# Side-chain replacements in a nanobody against a carrier domain

A serine sits at the start of a helix, between an aspartate and a methionine, on a carrier domain-containing protein from Pseudomonadota. That serine, the largely hydrophobic helix after it and a nearby acidic stretch formed the target site for a series of nanobody (VHH) designs.

Target sequence: MEIHEEVLSLLDEVLCLDGRALSFDADTPLLGSLTELDSMAVIAVIQEIETRFGIEVPDDEVDGSSFATVGTVVDFVRRLSHA

Starting nanobody: QVQLQESGGGLVQPGSSLRLSCAASGFISKRSGLHWVRQAPGKGPEWVSIIILLLGETNYATSVKGRFSISRDNPSKTLYLQMNSLRPEDSAVYYCARDKAIYGRDYTDPRYFDYRGQGTQVTVSS

Every structure and binding effect here was computed, with a model scoring each interface, and none was measured. Residues are numbered sequentially along each chain, without an antibody numbering scheme.

In the starting model, the nanobody's CDR1 (F27, S29, K30, R31) met the target around E50, D59 and V62. CDR2 (I52, L54, L55, E57) gathered around the serine, target S39, while CDR3 (I102, Y103, Y107) lay against target M40, I43 and A44. Each candidate carried one replacement and was compared with the baseline, the best design up to that point.

## E57S

Replacing E57 in CDR2 with serine gave a predicted loss, so the starting design remained the baseline. The glutamate had formed a hydrogen bond with target S39. The model could not place the serine variant with confidence, so a failure to reach S39 is only a possible explanation.

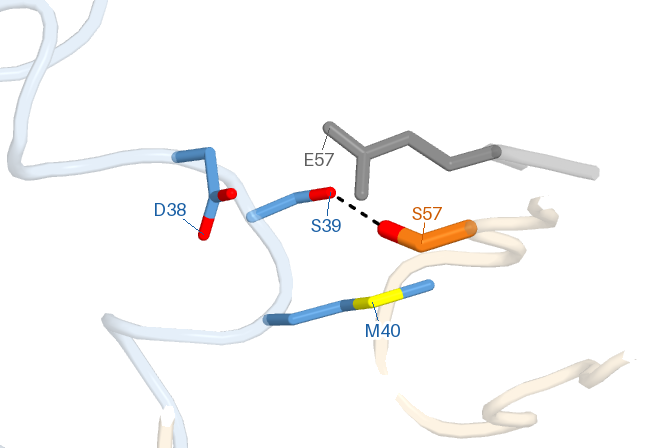
E57S beside target D38, S39 and M40, with the old side chain in gray, the new one in orange and target residues in blue. The close-ups each come from a single predicted structure, whose polar contacts are dashed; some don't hold up in repeat predictions, and the text doesn't count them.

## A101L

The CDR3 candidate A101L ranked far higher and became the baseline. Alanine had made no consistent contact, whereas leucine reached target M40 and I43, probably covering hydrophobic surface that a methyl group could not.

Elsewhere, binder L55 gained contact with target D38 and a backbone hydrogen bond to S39, and binder E57 bonded to the S39 backbone. Binder I102 lost contact with target M40, and binder K30 lost its bond to the target's V62 backbone.

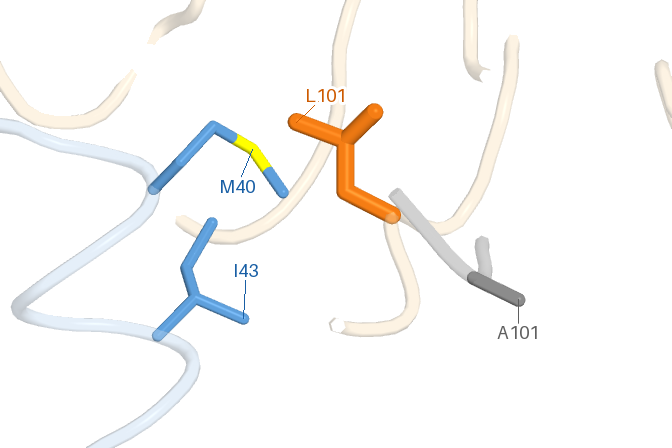
A101L with target M40 and I43.

## E57T

With E57T, the nanobody was predicted to bind worse, and glutamate stayed. Despite lying near the like charge of target D38, E57 had rested against S39 and hydrogen-bonded to both its side chain and its backbone. Threonine kept only the side-chain bond.

Binder L54 and L55 also lost contacts around target D38 and S39, although binder K30 regained its bond to the V62 backbone. The shorter, branched residue may have held CDR2 less snugly.

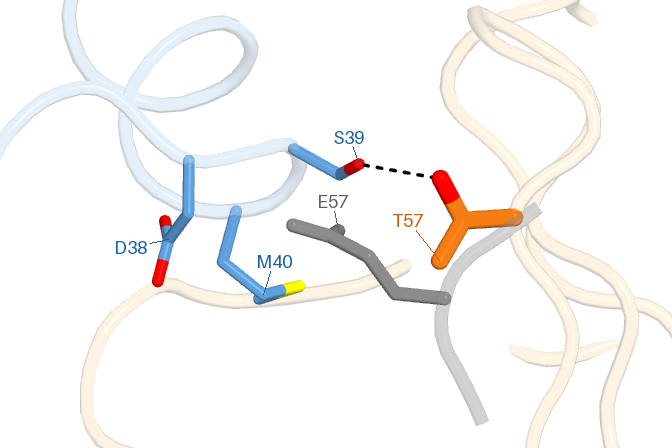
E57T near target D38, S39 and M40.

## R31Y

R31Y, in CDR1, produced a large predicted loss and was dropped. Arginine had made a salt bridge with target E50 and a hydrogen bond to the V57 backbone, while touching V62. Tyrosine lay against target I43, I46, D59 and V62 but made neither polar link, and binder I52 lost contact with target M40. Broader packing apparently could not substitute for a well-placed positive charge.

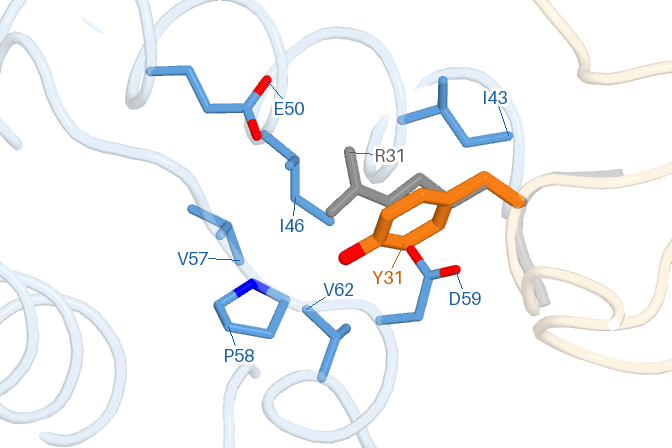
R31Y among target residues including I43, I46, E50, V57, D59 and V62.

## L55H

The CDR2 replacement L55H ranked lower, leaving the baseline unchanged. Leucine had touched target L31, D38 and S39, with its backbone bonded to S39. Histidine kept the L31 contact and made its own hydrogen bond to S39, but gave up the rest.

Binder L101 gained a backbone bond to target Q47, and binder E57 was no longer close to D38. Those seemingly helpful shifts may have been outweighed by the loss of nonpolar packing.

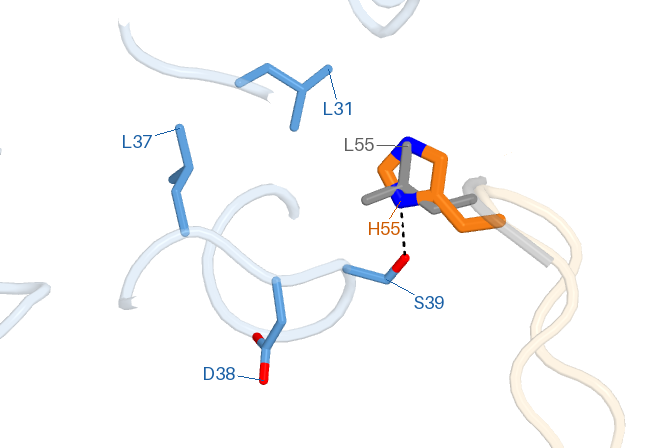
L55H with target L31, L37, D38 and S39.

## Y103P

Y103P was predicted to boost binding and joined A101L in the baseline. This CDR3 tyrosine had touched target A44 and made a backbone hydrogen bond to Q47. Proline gave up that bond but nestled against I43, A44 and Q47. Its compact ring may fit the helix surface well, and may also stiffen the loop.

Binder K30 recovered its bond to the target's V62 backbone. Meanwhile, binder L54 lost contact with target S39, and binder L55 lost its D38 contact and its backbone bond to S39.

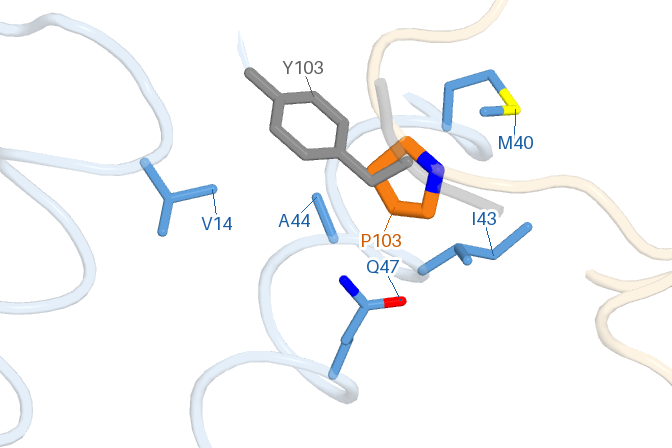
Y103P with target V14, M40, I43, A44 and Q47.

## R31S

The R31S candidate was far inferior by the score, so arginine was retained. Serine lacks the charge and length with which arginine engaged target E50 and the V57 backbone. No reliable placement emerged for this variant, but together with R31Y it suggests that those polar links mattered greatly.

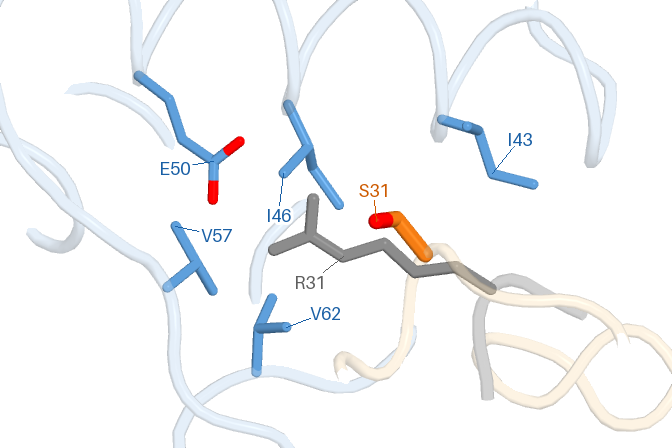
R31S with target I43, I46, E50, V57 and V62.

## L55I

Exchanging leucine for its isomer in L55I was predicted to diminish binding, and the replacement was discarded. Both side chains rested on target L31 and S39, so the contacts do not explain the result. Isoleucine branches closer to the backbone, which might suit this part of the loop less well.

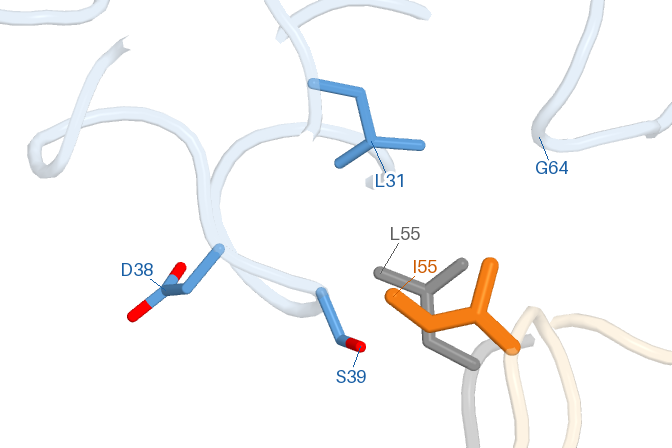
L55I beside target L31, D38, S39 and G64.

## E57N

E57N ranked lower than the baseline and was not kept. Asparagine still touched target S39 and hydrogen-bonded to it, and it removed the like-charge pairing with D38. However, it lost the bond to the S39 backbone, as threonine had. Glutamate's reach may have been worth more than any repulsion it brought.

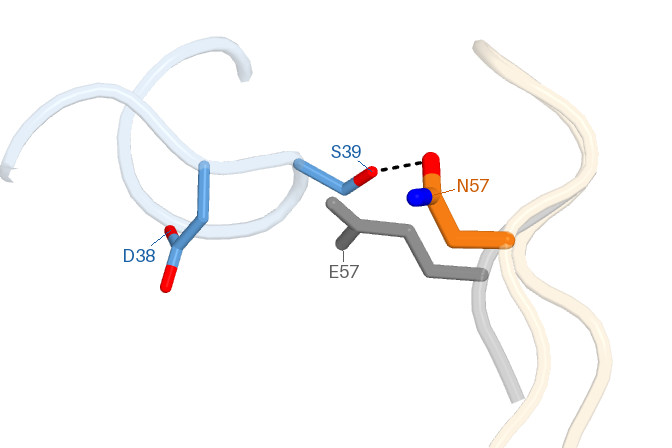
E57N next to target D38 and S39.

## L55F

L55F left predicted binding about the same, and the baseline kept leucine. Phenylalanine preserved the contacts with target L31 and S39 and extended to V42 and G64. Across the interface, however, binder L101 and P103 both lost contact with target I43. The extra packing in CDR2 may have been offset by those losses in CDR3.

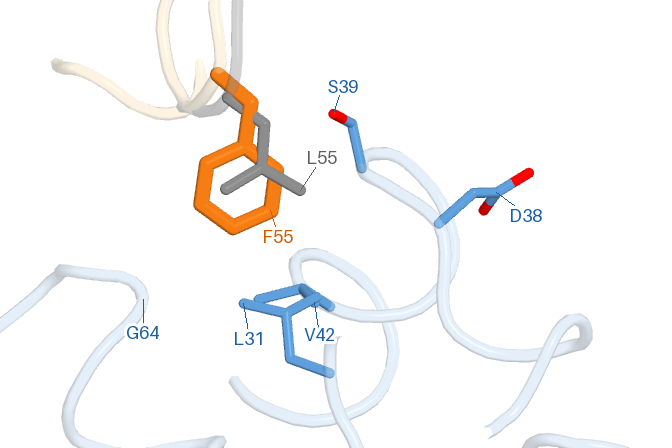
L55F with target L31, D38, S39, V42 and G64.

## K30V

A predicted loss followed K30V in CDR1, so lysine remained. It had lain against target D59 and V62, bonding to D59 through its own backbone and also to the backbone of V62. Valine kept only the packing against V62.

Binder R31 gained a salt bridge with target D59 and binder L55 a backbone bond to S39, while binder Y107 lost target M40. The new links seemingly did not make up for the lost ones.

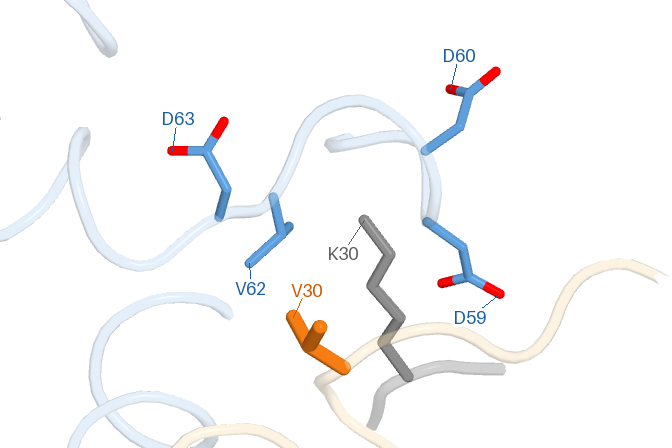
K30V near target D59, D60, V62 and D63.

## L54I

The CDR2 candidate L54I was superior by the score and became the baseline, alongside A101L and Y103P. Leucine had contacted target V42 and V62. Isoleucine kept both and added S39 and I43. Because the isomers share size and hydrophobic character, the predicted gain probably came from shape, with the earlier branch fitting closer to the helix.

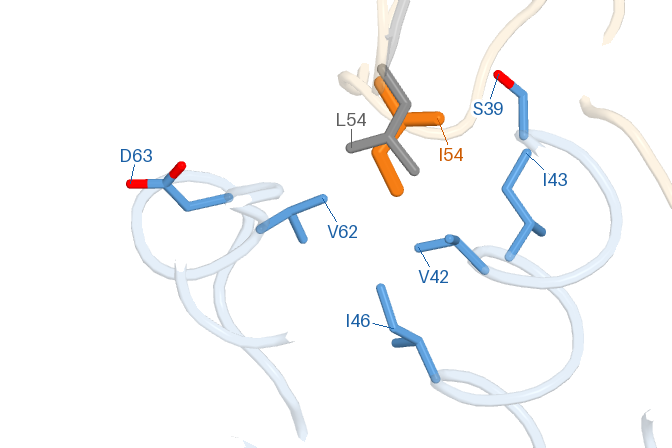
L54I among target S39, V42, I43, I46, V62 and D63.

## L101P

With L101P, the nanobody was predicted to bind far worse, and leucine stayed. Leucine had spanned target M40 and I43, but proline reached only M40. Binder P103 picked up an M40 contact as binder Y107 lost its own. Like the original alanine, proline appears too short to cover I43 from here, and its constrained backbone may also have distorted CDR3.

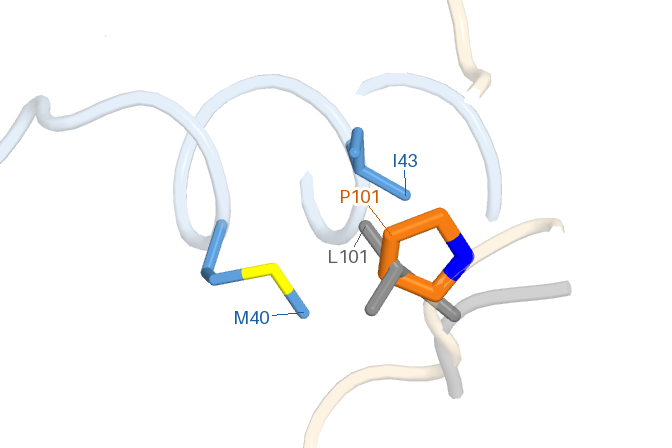
L101P with target M40 and I43.

## D99S

D99S ranked about level with the baseline and was not adopted. Neither aspartate nor serine at this CDR3 position made lasting contact with the target, which probably explains why removing the charge mattered so little.

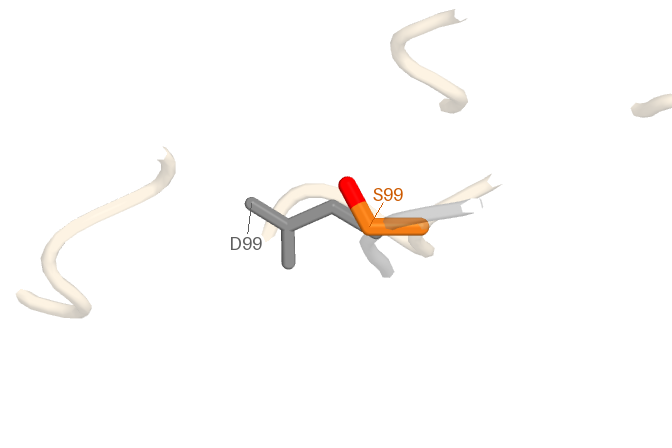
D99S, with no target residue close enough to be drawn.

## R111D

Reversing a CDR3 charge with R111D made no appreciable difference to the ranking, and the baseline stood. An added negative charge might seem costly against an acidic target, but neither residue engaged it consistently. Location seems to have decided whether a charge counted.

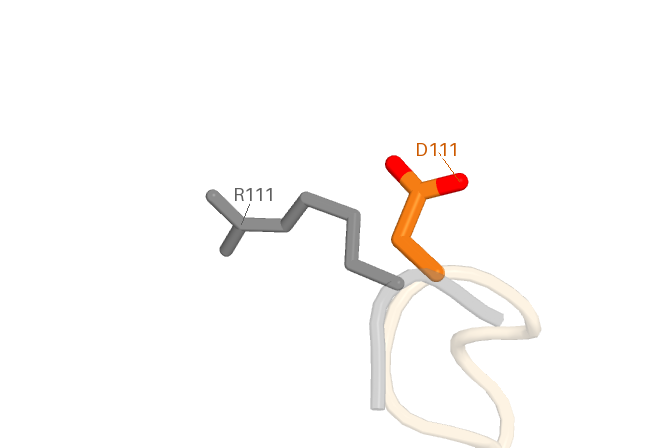
R111D, with no target residue near enough to appear.

## S29Q

The CDR1 candidate S29Q was predicted to bind about as well as the baseline, which kept serine. Glutamine traded serine's hydrogen bond with target D59 for packing against the same residue, while binder R31 gained contacts with target I43 and I46. Either the bond contributed little or the new packing compensated.

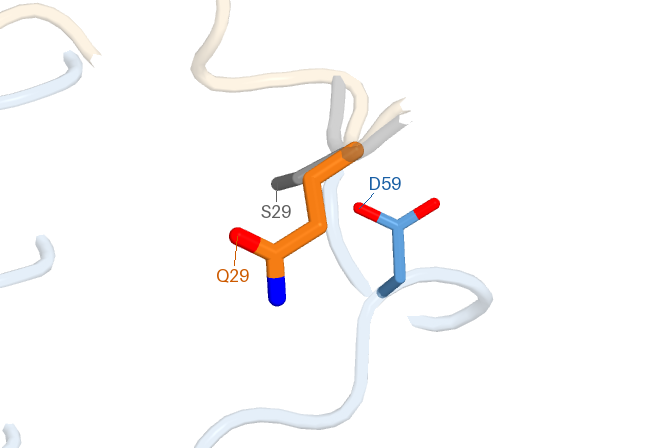
S29Q beside target D59.

## S29K

S29K brought neither a clear predicted gain nor a loss and was not carried forward. Like glutamine, lysine leaned on target D59 in place of serine's hydrogen bond, and binder R31 again reached target I43 and I46. The lysine formed no salt bridge with D59, which may be why its charge offered no advantage.

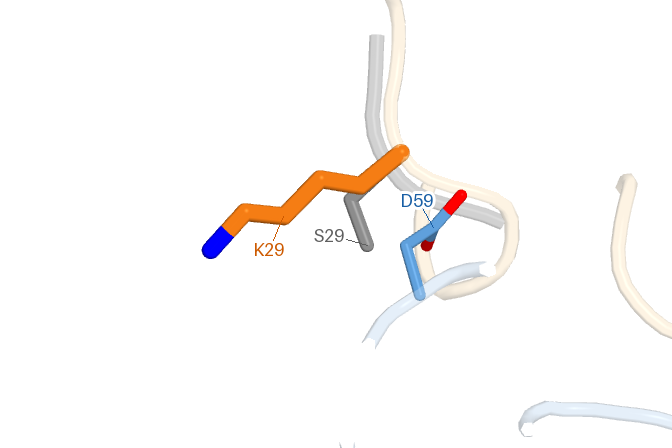
S29K beside target D59.

## The design with L54I, A101L and Y103P

The best design overall combined L54I, A101L and Y103P. It ranked far higher than the start, and its interface was predicted with confidence.

Final nanobody: QVQLQESGGGLVQPGSSLRLSCAASGFISKRSGLHWVRQAPGKGPEWVSIIILILGETNYATSVKGRFSISRDNPSKTLYLQMNSLRPEDSAVYYCARDKLIPGRDYTDPRYFDYRGQGTQVTVSS

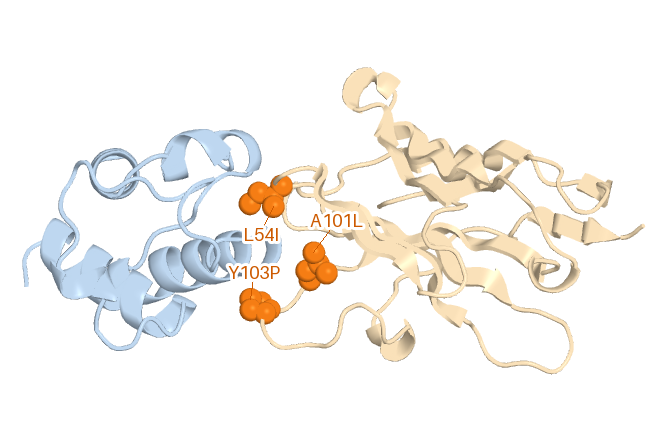
The whole final complex, with the target in pale blue, the binder in pale orange and the side chains that differ from the start as orange spheres.

## What this target wants from a binder

Along the target's helix, the predictions favor hydrophobic side chains of the right shape: leucine at binder position 101 across M40 and I43, proline at 103 against I43, A44 and Q47, and isoleucine at 54 among S39, V42, I43 and V62. Binder I52 and Y107 also touched M40, though neither was varied. At binder position 55, beside target L31 and S39, leucine and phenylalanine were comparable, while histidine and isoleucine ranked lower.

Around that patch, the predictions favor long polar side chains. Binder R31 engaged target E50 and the V57 backbone, binder K30 engaged D59 and V62, and binder E57 reached both the side chain and backbone of target S39. Binder positions 29, 99 and 111 tolerated the replacements tried.

The predictions argue most strongly against giving up arginine at binder position 31 or using alanine or proline at 101, and also against shortening K30 or E57. They also warn against assuming that a replacement will transfer to a neighboring position: proline was favored at 103 but not at 101, and isoleucine at 54 but not at 55.